The target is a transporter associated domain-containing protein from Eubacteriales.

Target sequence: EEDSIIKCEDNSYIVDGKVLIEDISEFLYIDIEDEHIDTIGGWAYAQLDSYPKVNDKFTYKNYEFTILKCNRKRINKLLIKNLSDK

Starting nanobody (VHH), numbered sequentially along the chain: EVKLVESGGGLVQPGGSLRLSCAASGSIVSLLEMGWYRQTPGKQRDLVADIFIIGFTNYGDSVKGRFTISRDNTKNTVYLQMNSLKPEDTAVYYCYGADENDRQYWGQGTQVTVSS

The predicted pose of the binder on its target:
């Protein structure tokens, strides 16, 4: 049974795109909200100017989001790194 | 159809090294994630190492510092360099991969035995 959120070295996490925004918000103690989007993958997709590509990056509050796996329709895995800590 | 072909397993003394290889063959498929799991009888399959197409790696706690995963994207091949092997590393090692549609592929497994 694989975990949906995997803690890695240097304050980073591999997060399945299907994880609910409310769950990842509680886990990371981060304030992510959206009226229409339920999953972190969907929310991250909405932050991009075009369809997602692997290695696309963006910053939200104190976190950097990197796309690890995606296709044209969805983001499957994210790397989320806490920038507040070294 | 994508097939994963593993090689490099075997019997090795404690403190020794082995290098596992796993090549993906078949239809043109971009494997965005490749890696290794291992399993001992009666237990769940555990992550050994994982590598994404962008080069990011992740390791199980018990192998950090001893094992190194790498991949050759032009050959769709993943490697696992296993150093400082311990009897506890004895297991069947399974190669896996995932494509852009999250379809998963698994190898047949290769036995690694660490014993005097």
């Amino acid at each position: 049974e694989e975990d949906s959120i995997i803690k890695c070295e240097d304050n980073s996490y591999i997060v399945d795109g299907k994880v609910l925004i409310e769950d990842i918000s509680e886990f990371l103690y981060i304030d992510i909200e959206d009226e229409h989007i339920d999953t972190i993958g969907g929310w991250a997709y909405a932050q991009l100017d075009s369809y997602p590509k692997v290695n696309d990056k963006f910053t939200y509050k104190n976190y950097e989001f990197t796309i690890l796996k995606c296709n044209r329709k969805r983001i499957n895995k994210l790397l989320i790194k806490n920038l507040s800590d070294k | 159809e994508v097939k994963l072909v593993e090689s490099g397993g075997g019997l090795v003394q404690p403190g020794g090294s082995l290098r596992l290889s796993c090549a993906a063959s078949g239809s043109i498929v971009s494997l965005l994630e490749m890696g290794w799991y291992r399993q001992t009888p009666g237990k769940q399959r555990d992550l050994v190492a994982d590598i994404f197409i962008i080069g990011f790696t992740n390791y199980g706690d018990s192998v950090k510092g001893r094992f190194t995963i790498s991949r050759d994207n032009t050959k769709n091949t993943v490697y696992l360099q296993m150093n400082s092997l311990k009897p506890e590393d004895t297991a069947v090692y399974y190669c896996y991969g995932a494509d852009e549609n999250d379809r998963q592929y698994w190898g047949q497994g290769t036995q690694v035995t660490v014993s005097s």

All structures and binding outcomes described here come from computation, and none has been measured.

The first design makes two edits in the binder's CDR3, E100L and N101H. This variant is thought to leave the binder far less able to bind the target. In the starting design, E100 rests against the target's N71 and shares a backbone hydrogen bond with it, while N101 hydrogen-bonds to N71 and makes a backbone hydrogen bond with the target's R74. The variant cannot be placed reliably on the target. A hydrocarbon side chain and a bulkier ring may suit this polar patch poorly, but their effects cannot be separated, and neither is kept.

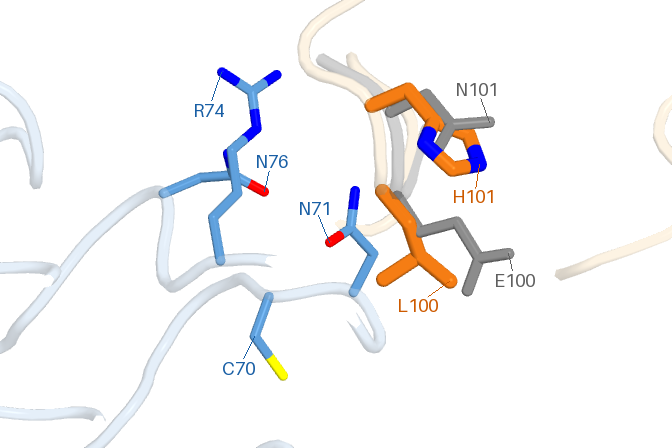
The E100L and N101H variant is laid onto the earlier pose near target residues C70, N71, R74 and N76, with old side chains in gray, new ones in orange and target residues in blue. These views use one predicted model apiece and draw its polar contacts as dashes; the text counts only contacts that most of the models share.

With N58D, in CDR2, predicted binding goes down sharply. The binder's N58 lies against I14, a hydrophobic residue on a target strand, and the aspartate variant has no dependable bound arrangement. The two side chains are almost the same shape, which suggests that the difficulty is chemical: a carboxylate is costly to strip of water, and an isoleucine offers nothing in return. The starting design remains the best so far.

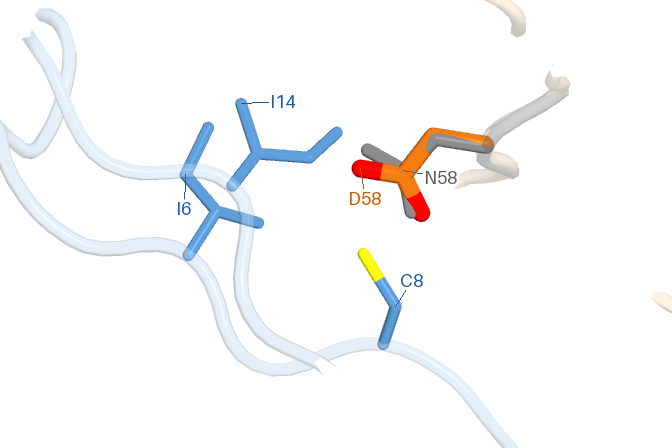
N58D is shown laid onto the earlier pose, beside target residues I6, C8 and I14.

The modelled affinity conferred by A98E, in CDR3, roughly equals that of the best design so far. The binder's A98 only grazes the target's K69, whereas glutamate forms a salt bridge with it. Elsewhere, the binder's F52 gains contact with the target's K77, and its D102 gains a hydrogen bond to the target's N76. These additions bring no clear benefit, perhaps because K69 is already paired with the binder's E33 and D102 and has little to gain from another acid. The edit is not carried forward.

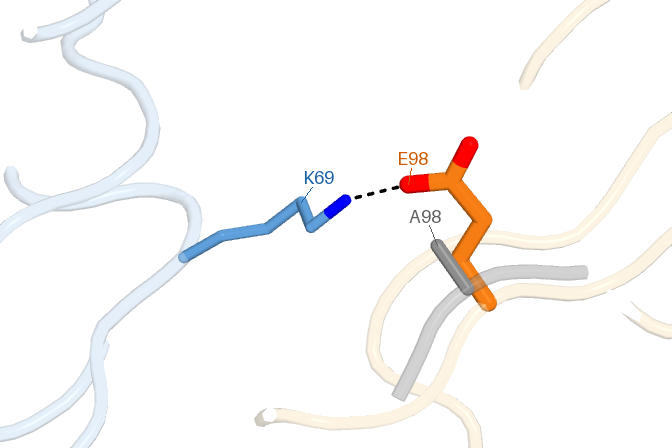
A98E is shown with the target's K69.

The next design combines I53G in CDR2 with E100S in CDR3. Together they are expected to leave the binder much less able to bind. Beforehand, I53 sits against the target's V54 and E100 against its N71; afterwards, the model finds no convincing complex. Both edits shorten a side chain, and glycine also gives the backbone more freedom, which might loosen CDR2. Either or both could be responsible, and both are discarded.

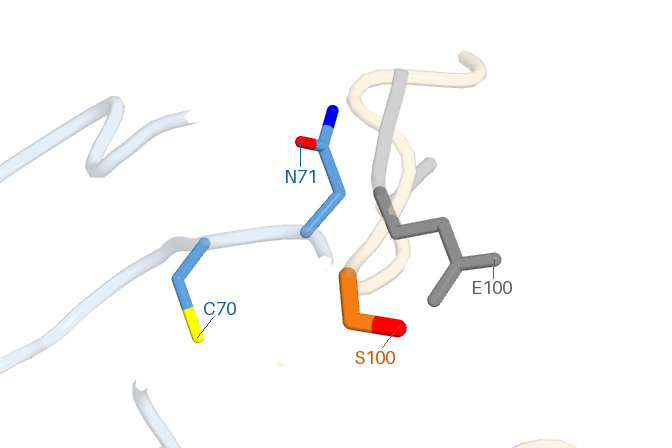
E100S is shown with target residues C70 and N71.

When F52W is made in CDR2, computed binding goes down steeply. The binder's F52 nestles among the target's I14, L68 and K69, where a phenyl ring suits the aliphatic side chains and the hydrocarbon stem of the lysine. With tryptophan, the binder's position becomes uncertain. The likely inference is that the space is already well filled and cannot take a larger ring system, so phenylalanine stays.

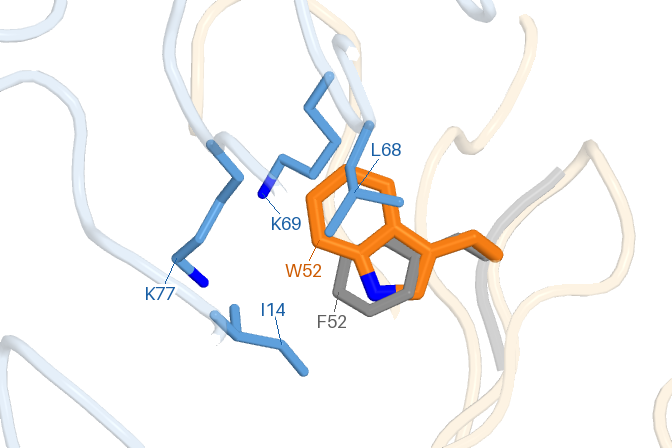
F52W is shown laid onto the earlier pose, among target residues I14, L68, K69 and K77.

The predicted affinity conferred by I53E, in CDR2, exceeds that of the best design so far. Isoleucine presses against the target's V54, but glutamate only brushes it, and the binder's neighboring I54 also loses its contact with that valine. Over in CDR3, the binder's E100 picks up a backbone hydrogen bond with the target's N76. These contacts do not readily explain the gain, although they suggest that hydrophobic packing from position 53 is dispensable. I53E is carried forward.

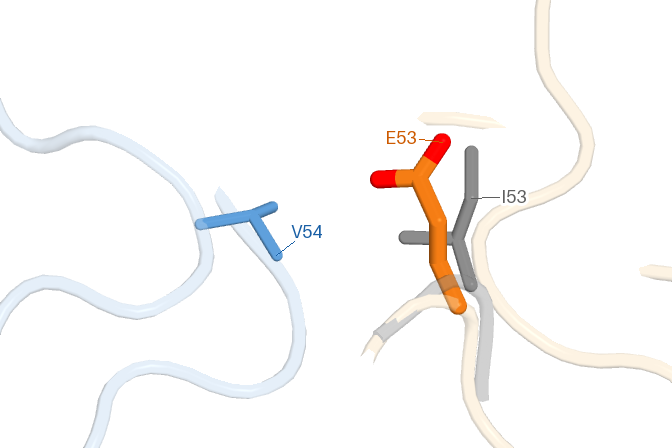
I53E is shown with the target's V54.

The N58Y variant, built on this new base, is thought to leave the binder better able to bind the target. Here the binder's N58 touches the target's C8 and I14, and tyrosine keeps those contacts while reaching on to I6. The binder's D102 also comes to rest against the target's N76. A broad, uncharged ring plausibly covers this nonpolar stretch of strand better than a small amide, and without the desolvation cost of aspartate. The best design so far now carries I53E and N58Y.

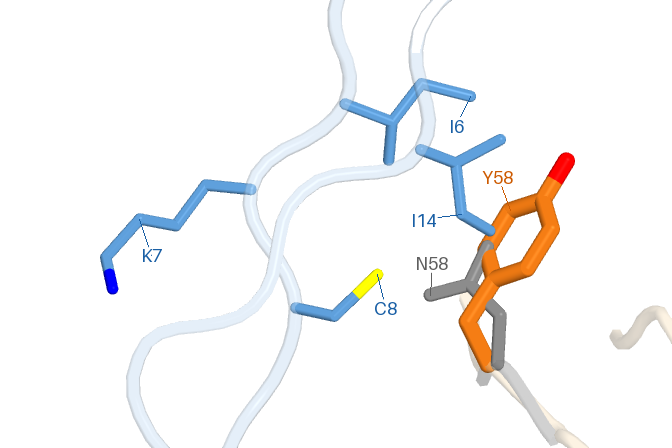
N58Y is shown with target residues I6, K7, C8 and I14.

With I54K in CDR2 and Y96I at the base of CDR3, predicted binding goes down markedly. The binder's I54 lies against the target's N55 and L68, while Y96 has no consistent contact with the target, and the double variant yields no trustworthy placement. Lysine may bring an unwelcome charge to the leucine surface, and removing the tyrosine may disturb the nanobody's own structure. This design cannot distinguish those possibilities, and neither edit is kept.

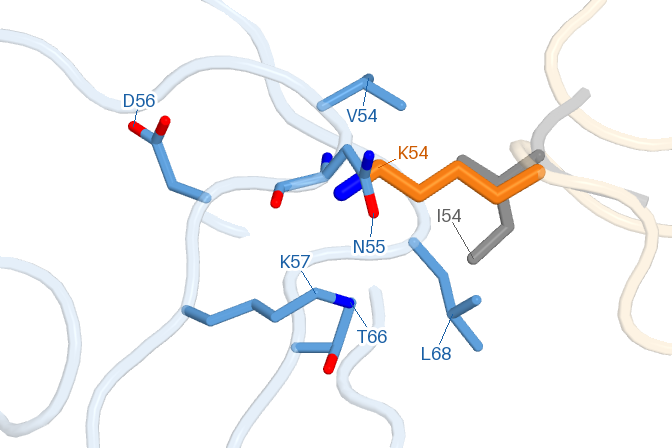
I54K is shown laid onto the earlier pose, near target residues V54, N55, T66 and L68.

The computed affinity conferred by Y58F in CDR2 together with N101L in CDR3 trails that of the best design so far by a wide margin. Before the edits, Y58 covers the target's I6, C8 and I14, and N101 hydrogen-bonds to its N71. After them, no reliable complex emerges. Phenylalanine keeps the ring but lacks the hydroxyl, and leucine keeps roughly the size of asparagine but has no side-chain hydrogen-bonding group. The loss of either polar group could matter, and the pair is set aside.

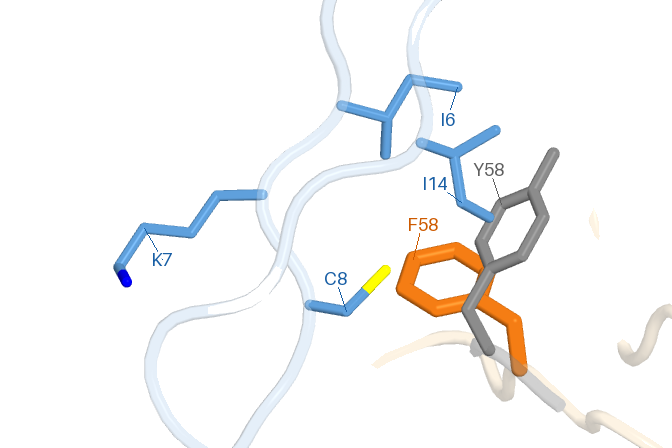
Y58F is shown with target residues I6, K7, C8 and I14.

The N101D variant, in CDR3, is expected to leave the binder about as able to bind as before. Aspartate retains the hydrogen bond that asparagine makes with the target's N71, which suggests that a small polar side chain serves here whether or not it is charged. Away from the edit, the binder's framework residue K64 meets the target's E9 in a salt bridge, with no evident net benefit. The best design so far keeps N101.

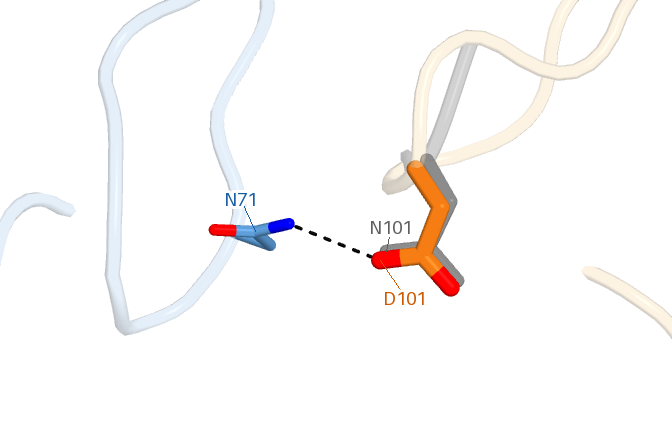
N101D is shown with the target's N71.

Under I54S, in CDR2, modelled binding goes down a long way. The binder's isoleucine fits against the target's N55 and L68, and the serine variant cannot be positioned with confidence. Because this edit stands alone, it shows that position 54 is sensitive in a way that the I54K and Y96I pair could not. Both replacements are polar, consistent with a need for hydrophobic bulk against L68. Isoleucine is retained.

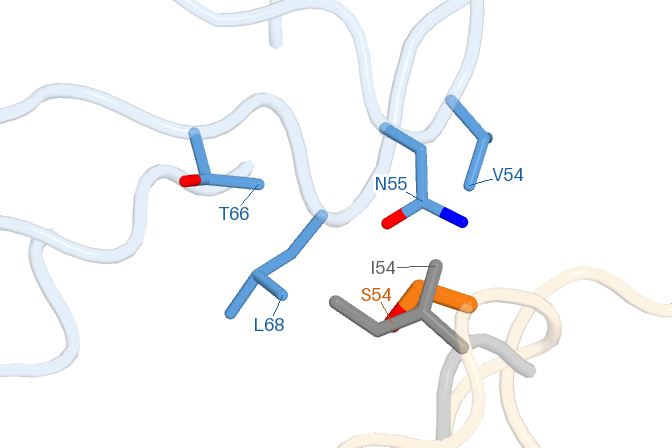
I54S is shown with target residues V54, N55, T66 and L68.

The predicted affinity conferred by A98I, in CDR3, falls far short of that of the best design so far. Alanine only just reaches the target's K69, and with isoleucine the model settles on no credible complex. Size alone is an unlikely explanation, since glutamate is tolerated at this position. More plausibly, a rigid, β-branched hydrocarbon crowds the loop or the lysine's charged tip, where a flexible acid can adjust and form a salt bridge. The edit is dropped.

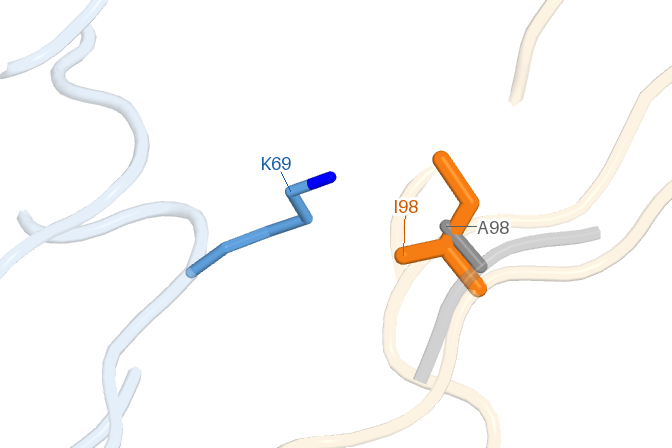
A98I is shown with the target's K69.

The E100L variant, this time with no accompanying edit, is thought to leave the binder less able to bind the target. In the best design so far, the binder's E100 lies against the target's N71 and has a backbone hydrogen bond with N76. Leucine still lies against N71, and the backbone hydrogen bond is now with N71 instead. The salt bridge between the binder's K64 and the target's E9 appears again. With such similar contacts, the reason for the decline is unclear, though glutamate may simply be more comfortable on a polar, lysine- and arginine-rich part of the target. E100 stays.

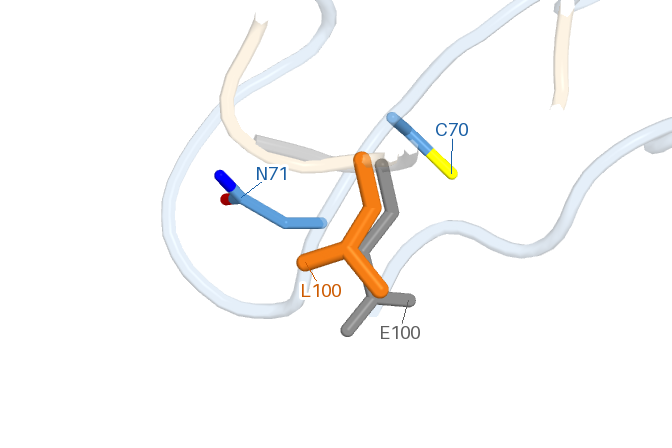
E100L is shown with target residues C70 and N71.

With L32V, in CDR1, computed binding goes down substantially. Valine touches the same target residues as leucine, V54 and K69, but the binder's F52 loses its contact with the target's I14. The shorter side chain may let the binder shift enough to loosen the packing around F52, although that small change only partly explains so large a decline. Even a conservative edit that keeps its own partners can be costly, and leucine is retained.

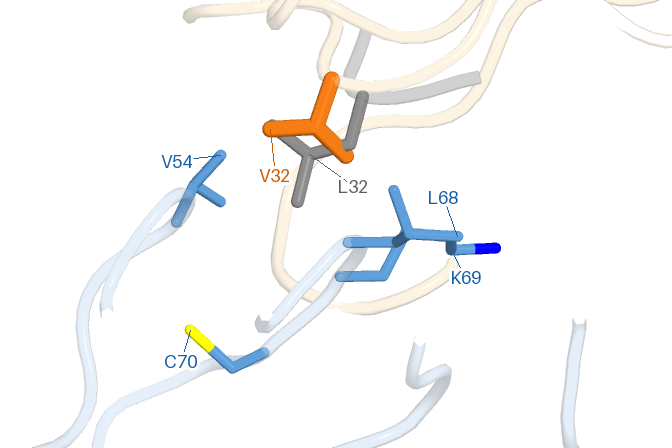
L32V is shown with target residues V54, L68, K69 and C70.

The modelled affinity conferred by F56H in CDR2 together with A98S in CDR3 exceeds that of the best design so far. Histidine occupies the same site as phenylalanine, against the target's C8, I14 and L79, so a smaller and more polar ring appears able to provide this packing. Serine turns alanine's glancing contact with the target's K69 into a hydrogen bond, presumably adding a polar partner without the crowding suspected for isoleucine.

The binder's K64 also touches the target's E9 and forms a salt bridge with it, while the binder's Y58 gives up the target's C8 and I14 and keeps I6. Neither edit is tested alone, so the improvement belongs to the pair. Both are carried forward alongside I53E and N58Y.

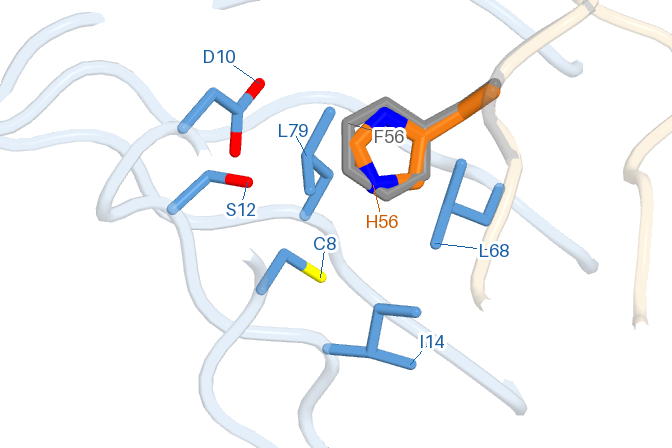
F56H is shown with target residues C8, D10, S12, I14, L68 and L79.

The Y58R variant, in CDR2, is expected to leave the binder less able to bind the target. Tyrosine rests against the target's I6, whereas arginine only skims I6 and I14. A flexible, charged side chain probably covers these isoleucines less well than a ring does. Taken with N58D, this suggests that neither sign of charge suits the site, and Y58 stays.

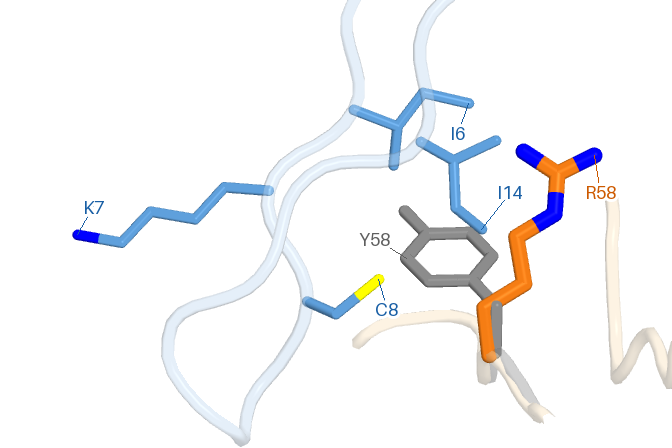
Y58R is shown with target residues I6, K7, C8 and I14.

When N101D is made in the background that includes F56H and A98S, predicted binding essentially stays put. Aspartate again preserves the hydrogen bond to the target's N71. The agreement between the two backgrounds supports the view that amide and acid are close to interchangeable at this CDR3 position. The edit is not adopted.

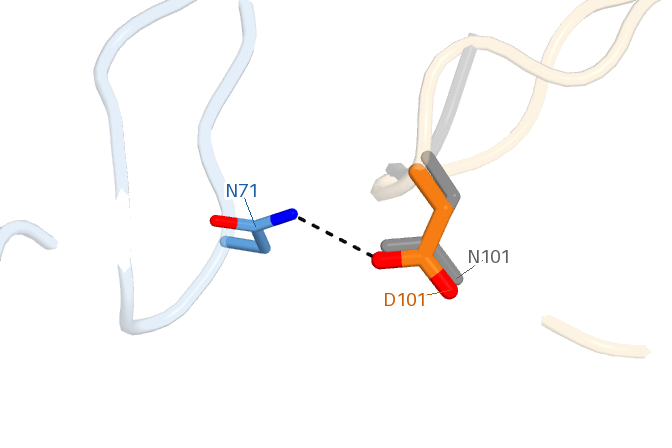
N101D is shown beside the target's N71.

The best design overall carries I53E, F56H, N58Y and A98S. It is predicted to bind far better than the starting nanobody, and its modelled interface is of moderate confidence.

Final sequence: EVKLVESGGGLVQPGGSLRLSCAASGSIVSLLEMGWYRQTPGKQRDLVADIFEIGHTYYGDSVKGRFTISRDNTKNTVYLQMNSLKPEDTAVYYCYGSDENDRQYWGQGTQVTVSS

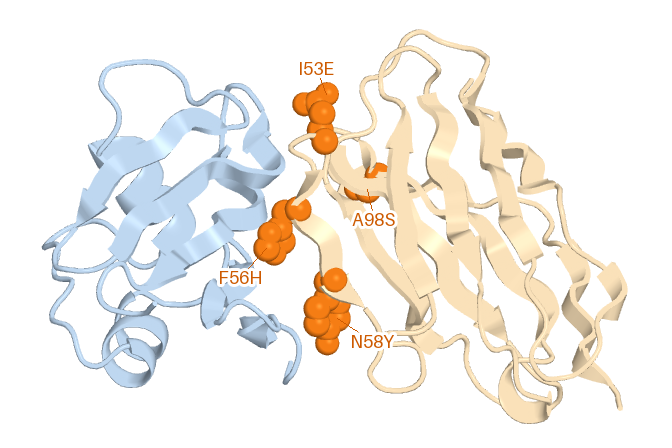
The whole final complex is shown with the target in pale blue, the binder in pale orange and the side chains that differ from the start as orange spheres.

The predictions favor a binder that fits closely over the nonpolar faces of this target's strands. Binder residues L32, F52 and I54 appear to carry much of that fit: leucine against the target's V54 and K69, a phenyl ring among its I14, L68, K69 and K77, and a hydrophobic side chain against its N55 and L68. Shortening the first, enlarging the second or making the third small and polar is strongly disfavored. Binder position 56 accepts a phenylalanine or histidine ring over the target's C8, I14 and L79. Position 58 does best with tyrosine against the target's I6 and poorly with aspartate or arginine, while position 53 prefers glutamate to isoleucine.

Around the target's K69 and N71, the predictions favor polar partners. The binder's E33 pairs with the target's K69 and K77, and its D102 with K69, though neither is tested by an edit. Position 98 accommodates alanine, glutamate or, in the best design, a hydrogen-bonding serine, but isoleucine is best avoided. Position 100 prefers glutamate to leucine, and position 101 takes asparagine or aspartate to hydrogen-bond with the target's N71. Extra salt bridges are no guarantee of improvement: the one between the binder's K64 and the target's E9 appears in designs predicted to bind better, worse and about the same.